The target is a DUF7678 domain-containing protein. Its binding site spans several strands and an adjoining loop, where acidic and basic side chains surround exposed hydrophobic ones.

Target sequence: MWTRGQIHYHEQIVDYIAKVSDQPSDVGIDLGCVFKLEVEVAEKTIISYDRGWDIYPESDEQEAILEVVLKALKV

Starting antibody Fv: VH: QVQLQESGPGLVKPSQTLSLTCSFSGFSMKIDNVRVGWIRQPSGKGLEWLAYISFDDPTYYNPSLKSRLTISKDTSKNQVSLKITSVTAADTAVYFCARVKRYVMDYWGQGTLVTVSS VL: DIQMTQSTSSLSASVGDRVTITCRASQRLDEMLAWYQQKPGKAVKLLIYYASNLQSGVPSRFSGSGSGTDYTLTISSLQQEDFATYFCQQSKDDPTTFGQGTKLEIK

Backbone model:
């Protein structure tokens, strides 16, 4: 199931789109349910996962954005 | 000024391998975090997705053609290549390369015609 | 594979008309649908992504709507440069697949 959303992180608008399975997957992020994810800030993709990392977070800020997005997807 | 341009052989004989090159400018697969892919259109028919490739080397193929396709990249030259083995007349088409963002093709080349004929 | 059907293959209209082009999927898409414009000898142009999001640089007379299996591209006031073939694409499941196209012609 595809889901999309938008969150605020400090002064930035973070857009995400994800494909989420009903069950944890061995190709999901951290063996979880999210097996496709794309995260954008200012129309630039900063994180991309498709059953494996295409674009891994390269900074502490990007890792924090990933954590907030993954939390939003579980809720 | 994002630009992509396809180059190919024009004419290929049956059973040979078709090789295509996409040369692009105005973006970087790494810096802009985008993929490059190939789509074809037989004359008077619909579009068919073939493959795409990411900067970090994940490749994705149309399952119906996967056994005959190989996609590769040369990031130092801003080029992505596609090979199709064992071609037949059914592989005659206009071949496009495109930049992939948000799971859609946001910039396309103008296409190159490849004809498979004896 | 998800089949994409554009029931109208050709449509005639005049400059200034409101034009609607439809696309139907063989299963629900979760709004993972895009619209493209194709003209002979020119690069294909992305118009709409995620069913309703307007691509940067595309005139605001273009809009997309729909959900589930039924999706629509609307041109609110047709211009001379809009005569082209329009096709949809689903990105819900691999392989991504395309509609056959709707050719928009001068009446």

Heavy- and light-chain residues carry the prefixes H: and L:, and unprefixed residues belong to the target. Numbering is sequential along each chain. All structures are computed rather than measured, as is each verdict on whether a substitution helps, harms or preserves binding.

## Step 1: H:P58K

H:P58, in CDR-H2, only grazes W53 and D54. Lysine here is predicted to strengthen binding, and the variant becomes the working design. H:K58 forms a salt bridge with D54 and hydrogen bonds to the backbone of D50 and G52, so a long, positive side chain seems to suit this acidic loop. Nearby, H:R35 gains a salt bridge with D50, while H:S54 loses its hydrogen bond to D54.

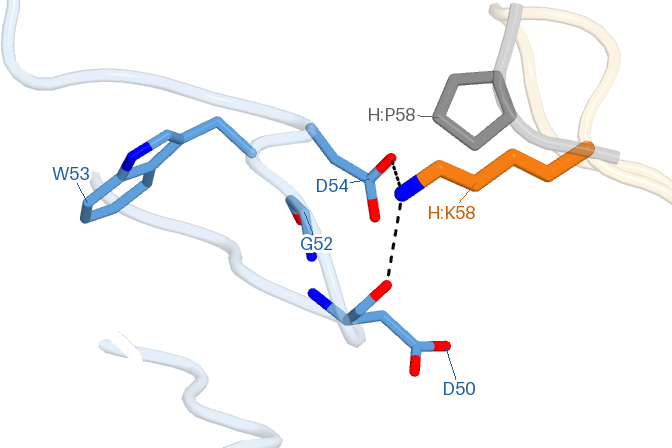
H:P58K beside D50, G52, W53 and D54, with the old side chain gray, the new one orange and target residues blue. The close-ups each come from a single predicted structure, whose polar contacts are dashed; the text follows the consensus of the predictions, so the two can differ.

## Step 2: H:R35E

This substitution reverses the charge of the CDR-H1 arginine paired with D50. The variant is predicted to bind far more weakly and is set aside. It cannot be placed reliably on the target, but glutamate would probably be repelled by E38, D50 and D54.

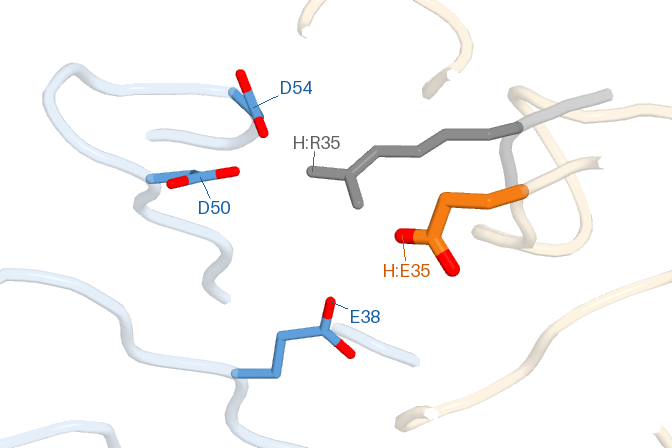
H:R35E with target residues E38, D50 and D54.

## Step 3: H:N33I

In CDR-H1, H:N33 rests against T45 and I55 and hydrogen bonds to S48. Isoleucine is predicted to destabilize the complex, so asparagine stays. H:I33 keeps the packing, but its side chain cannot hydrogen bond, which suggests that this position needs polarity as well as fit.

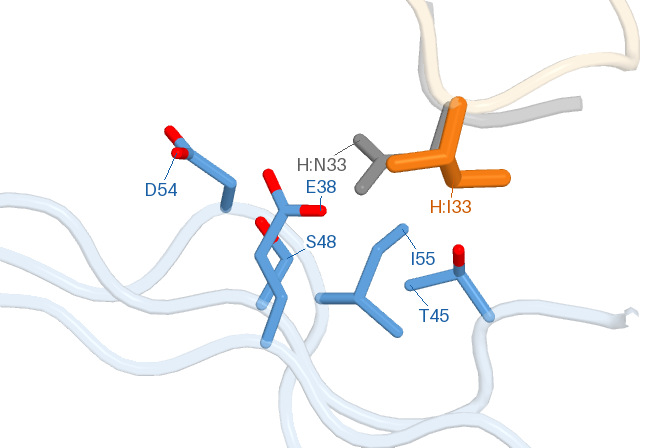
H:N33I among target residues E38, T45, S48, D54 and I55.

## Step 4: L:N53T + L:S91T

L:N53 in CDR-L2 brushes R4, and L:S91 in CDR-L3 makes similarly faint contact with W2. Predicted binding is essentially unchanged, and neither substitution is kept. L:T53 has no lasting contact, while L:T91 still only skims W2. Both positions appear peripheral.

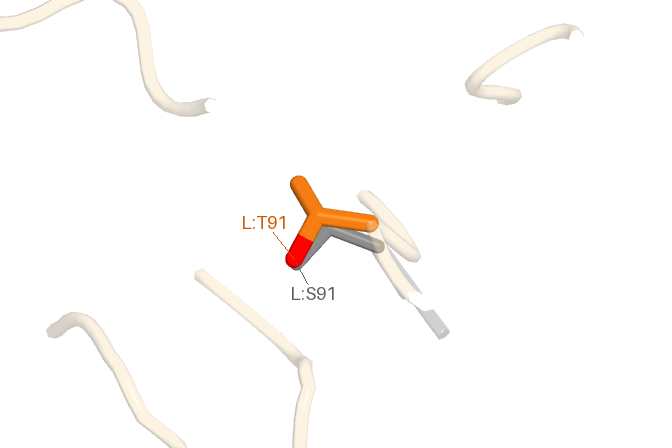
L:S91T, with no target residue near enough to draw.

## Step 5: L:K92F

L:K92, in CDR-L3, lies against W2, and its backbone hydrogen bonds to W2 and K19. The phenylalanine variant is predicted to bind more tightly and becomes the working design. The same contacts persist, so an aromatic ring may simply be a better partner for tryptophan. Elsewhere, H:K101 trades a hydrogen bond to the E43 backbone for a salt bridge with E40.

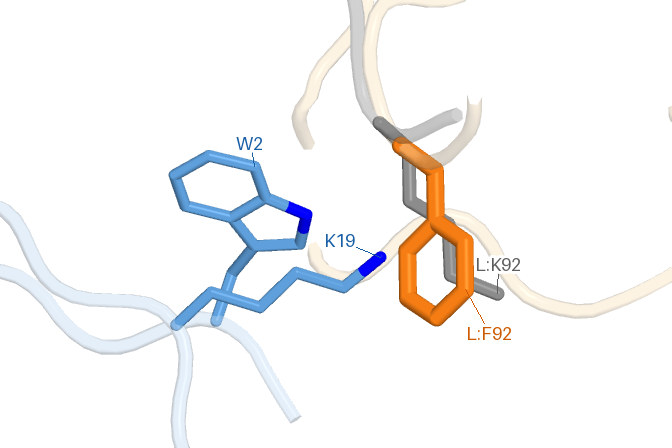
L:K92F beside target residues W2 and K19.

## Step 6: H:Y103W

H:Y103 of CDR-H3 sits against W2, I17 and K36. Tryptophan is predicted to weaken binding and is dropped. It keeps W2 and K36, reaches L37 and E38 and hydrogen bonds to D50, but leaves I17. H:R35 also switches from D50 to D54. The larger ring may unsettle its neighbours by more than its new contacts repay.

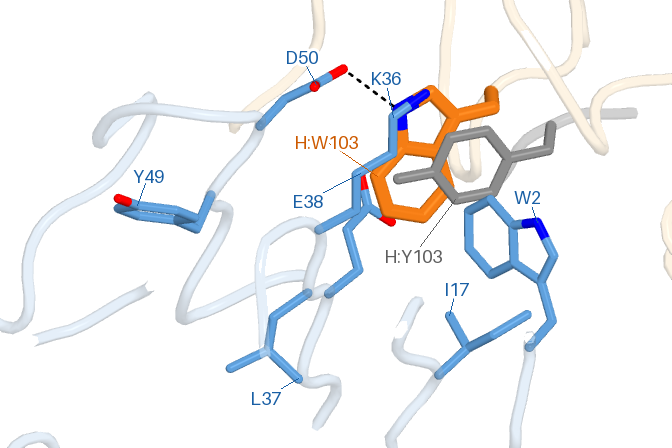
H:Y103W with target residues W2, I17, K36, L37, E38 and D50.

## Step 7: H:D56S

H:D56, in CDR-H2, touches D54, placing negative charges close together. With serine, the design is predicted to bind more weakly, so aspartate remains. H:S56 hydrogen bonds to D54, but H:F55 loses its packing there and H:R35 shifts from D50 to E38 and D54. This rearrangement may outweigh any relief of repulsion.

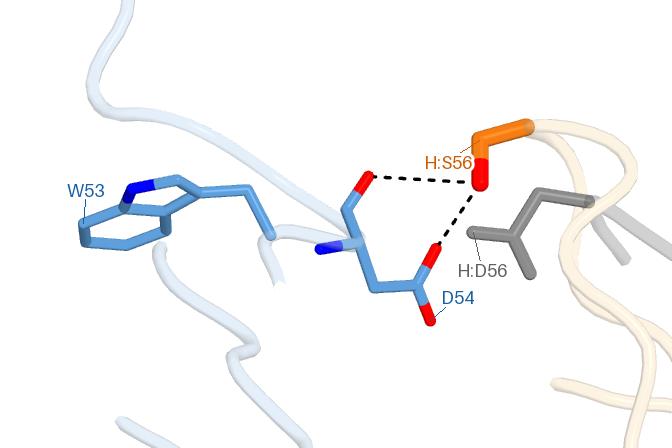
H:D56S next to target residues W53 and D54.

## Step 8: H:F55Y

The substitution adds a hydroxyl to the CDR-H2 ring that leans on D54 and I55. It is predicted to destabilize the complex severely and is not kept. H:Y55 holds no consistent contact, and H:Y60 loses its hydrogen bond to D50. The hydroxyl may be hard to accommodate where phenylalanine sits.

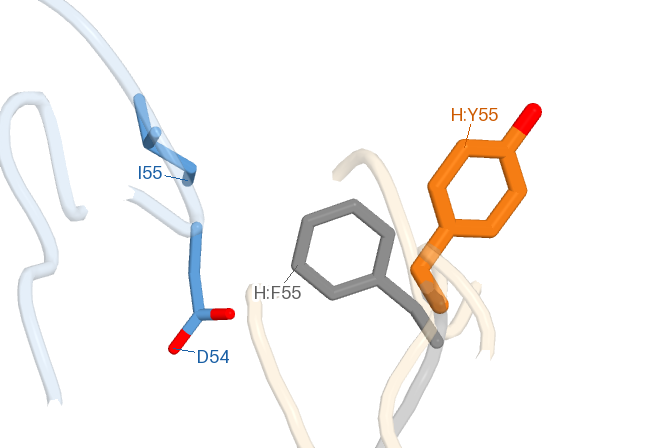
H:F55Y beside target residues D54 and I55.

## Step 9: H:Y103G

Glycine removes the CDR-H3 side chain that meets W2, I17 and K36. Binding is predicted to weaken sharply, and tyrosine stays. No trustworthy binding arrangement emerges; the likely costs are a cavity and a floppier loop. Together with step 6, this suggests that tyrosine is about the size the space allows.

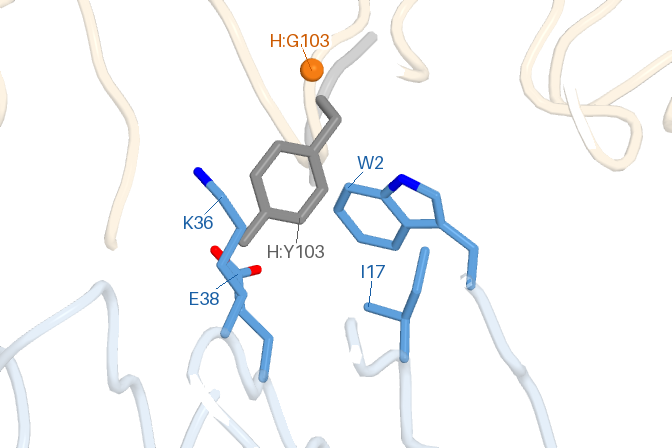
H:Y103G laid onto the working design's pose, with W2, I17, K36 and E38.

## Step 10: H:I31L + L:F92Y

H:I31 in CDR-H1 has no persistent target contact, while L:F92 rests on W2 and makes backbone hydrogen bonds to W2 and K19. The pair is predicted to stabilize the complex, and both enter the working design. H:L31 still lacks a steady partner, and L:Y92 keeps the earlier contacts. Elsewhere, H:N33 gains a hydrogen bond to E38 and H:R102 a salt bridge with D15. These may explain the gain, but neither substitution can be credited alone.

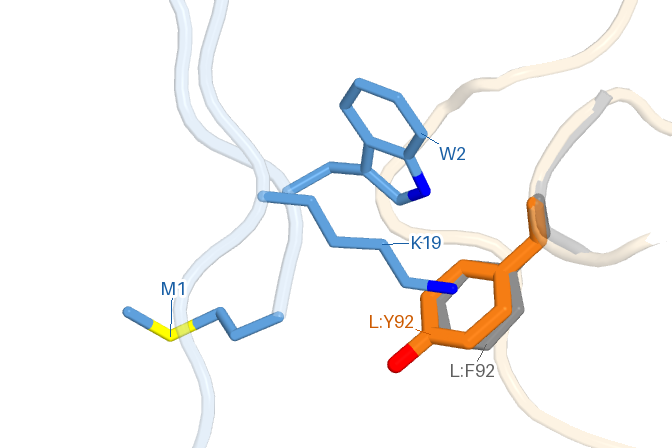
L:F92Y with target residues M1, W2 and K19.

## Step 11: H:N33W + H:K58H

H:N33 now hydrogen bonds to E38 and touches T45 and I55, while H:K58 engages D54 and the backbone of D50 and G52. The variant is predicted to bind much more weakly and is discarded. Its placement is too uncertain to give contacts. Tryptophan may crowd its site, and the shorter, mostly neutral histidine may miss lysine's partners; either or both could be responsible.

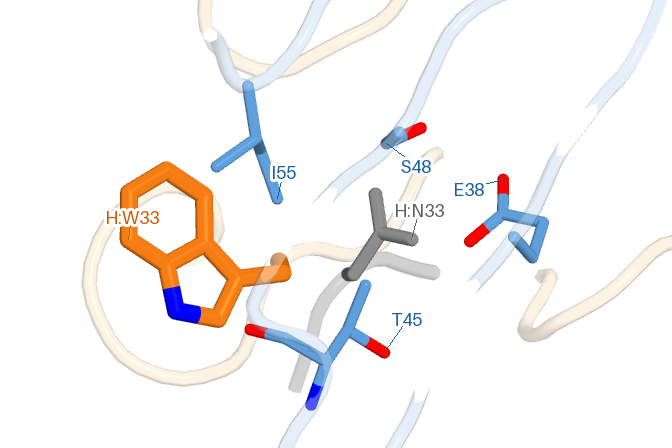
H:N33W among target residues E38, T45, S48 and I55.

## Step 12: H:K101T

H:K101, in CDR-H3, forms a salt bridge with E40. Threonine is predicted to weaken binding greatly, so lysine is retained. H:T101 finds no stable partner, and the links from H:N33 to E38 and H:R35 to D50 give way to others. The lysine's charge and reach probably help position the heavy chain.

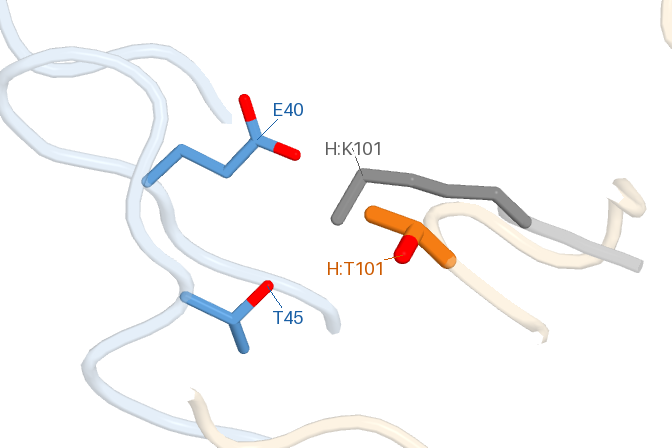
H:K101T near target residues E40 and T45.

## Step 13: H:F55Y

This substitution returns on the working design from step 10, where H:F55 still contacts D54 and I55. It is predicted to weaken binding, though less severely than before, and phenylalanine stays. Tyrosine now touches D54 and hydrogen bonds to its backbone, but misses I55. Lost I55 packing is common to both attempts and is a plausible cause.

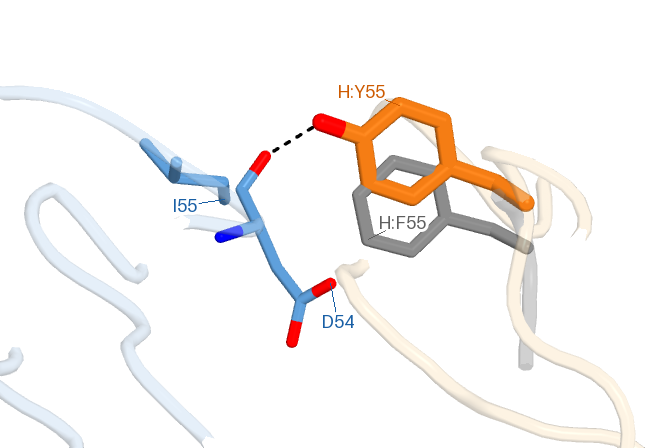
H:F55Y with target residues D54 and I55.

## Step 14: H:R102L

H:R102, in CDR-H3, forms salt bridges with D15 and E40 and lies against I17 and E40. The leucine variant is predicted to bind about as tightly, and the working design is unchanged. H:L102 gives up those contacts and settles against E38. The new packing may compensate, or the salt bridges may contribute little overall.

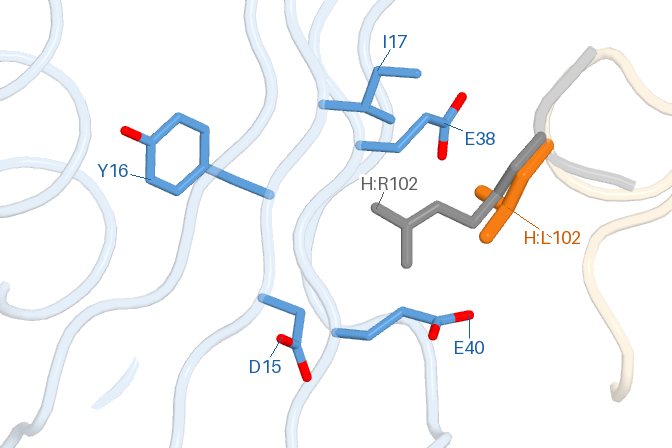
H:R102L with target residues D15, Y16, I17, E38 and E40.

## Step 15: H:F55Y + H:Y60W

Both positions are in CDR-H2, where H:F55 covers D54 and I55, and H:Y60 touches and hydrogen bonds to D50. Together the substitutions are predicted to destabilize the complex greatly, and neither is kept. H:Y55 loses steady contact, and H:W60 meets D50 without the hydrogen bond. The drop exceeds that in step 13, suggesting that tryptophan adds a cost, although it is not tested alone.

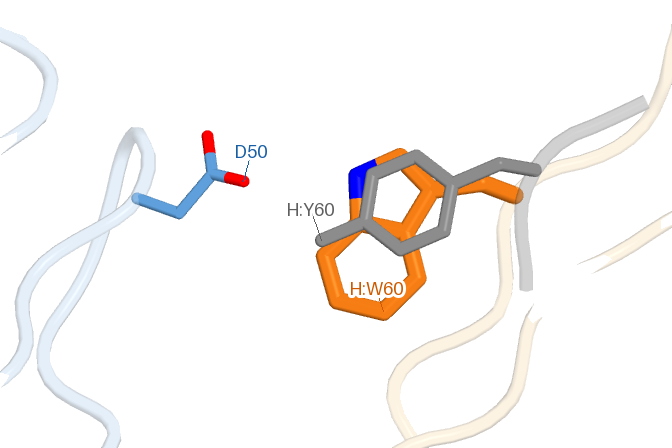
H:Y60W beside target residue D50.

## Final design and target preferences

The best design comes from step 10. It differs from the start by H:I31L + H:P58K + L:K92Y and is predicted to bind far more tightly, with a confidently modelled interface.

Final sequence: VH: QVQLQESGPGLVKPSQTLSLTCSFSGFSMKLDNVRVGWIRQPSGKGLEWLAYISFDDKTYYNPSLKSRLTISKDTSKNQVSLKITSVTAADTAVYFCARVKRYVMDYWGQGTLVTVSS VL: DIQMTQSTSSLSASVGDRVTITCRASQRLDEMLAWYQQKPGKAVKLLIYYASNLQSGVPSRFSGSGSGTDYTLTISSLQQEDFATYFCQQSYDDPTTFGQGTKLEIK

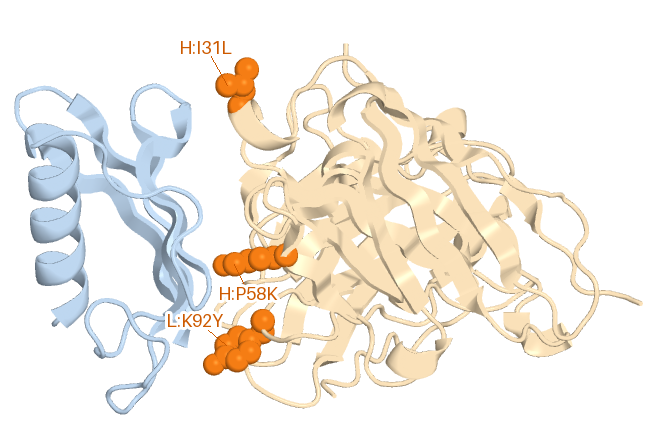
The final complex, with the target pale blue, the binder pale orange and side chains that differ from the start as orange spheres.

The predictions favor long, positive side chains facing the target's acids: H:R35 at D50, H:K58 at D54 and H:K101 at E40. Charge alone is an incomplete guide, since H:R102 tolerates leucine and H:D56 outperforms serine despite lying beside D54.

They also favor particular rings: phenylalanine at H:55 against I55, tyrosine at H:103 against W2 and I17, and an aromatic residue at L:92 against W2. Hydrogen-bonding side chains appear preferable at H:33 and, less certainly, H:60. The modelled contacts of L:D30, L:E31, L:M32, L:Y50 and L:D93 complete the interface but remain untested.

For predicted binding, the changes to avoid are an acid at H:35, a short neutral residue at H:101, a hydrophobic replacement at H:33, an added hydroxyl at H:55, and enlarging or removing the ring at H:103.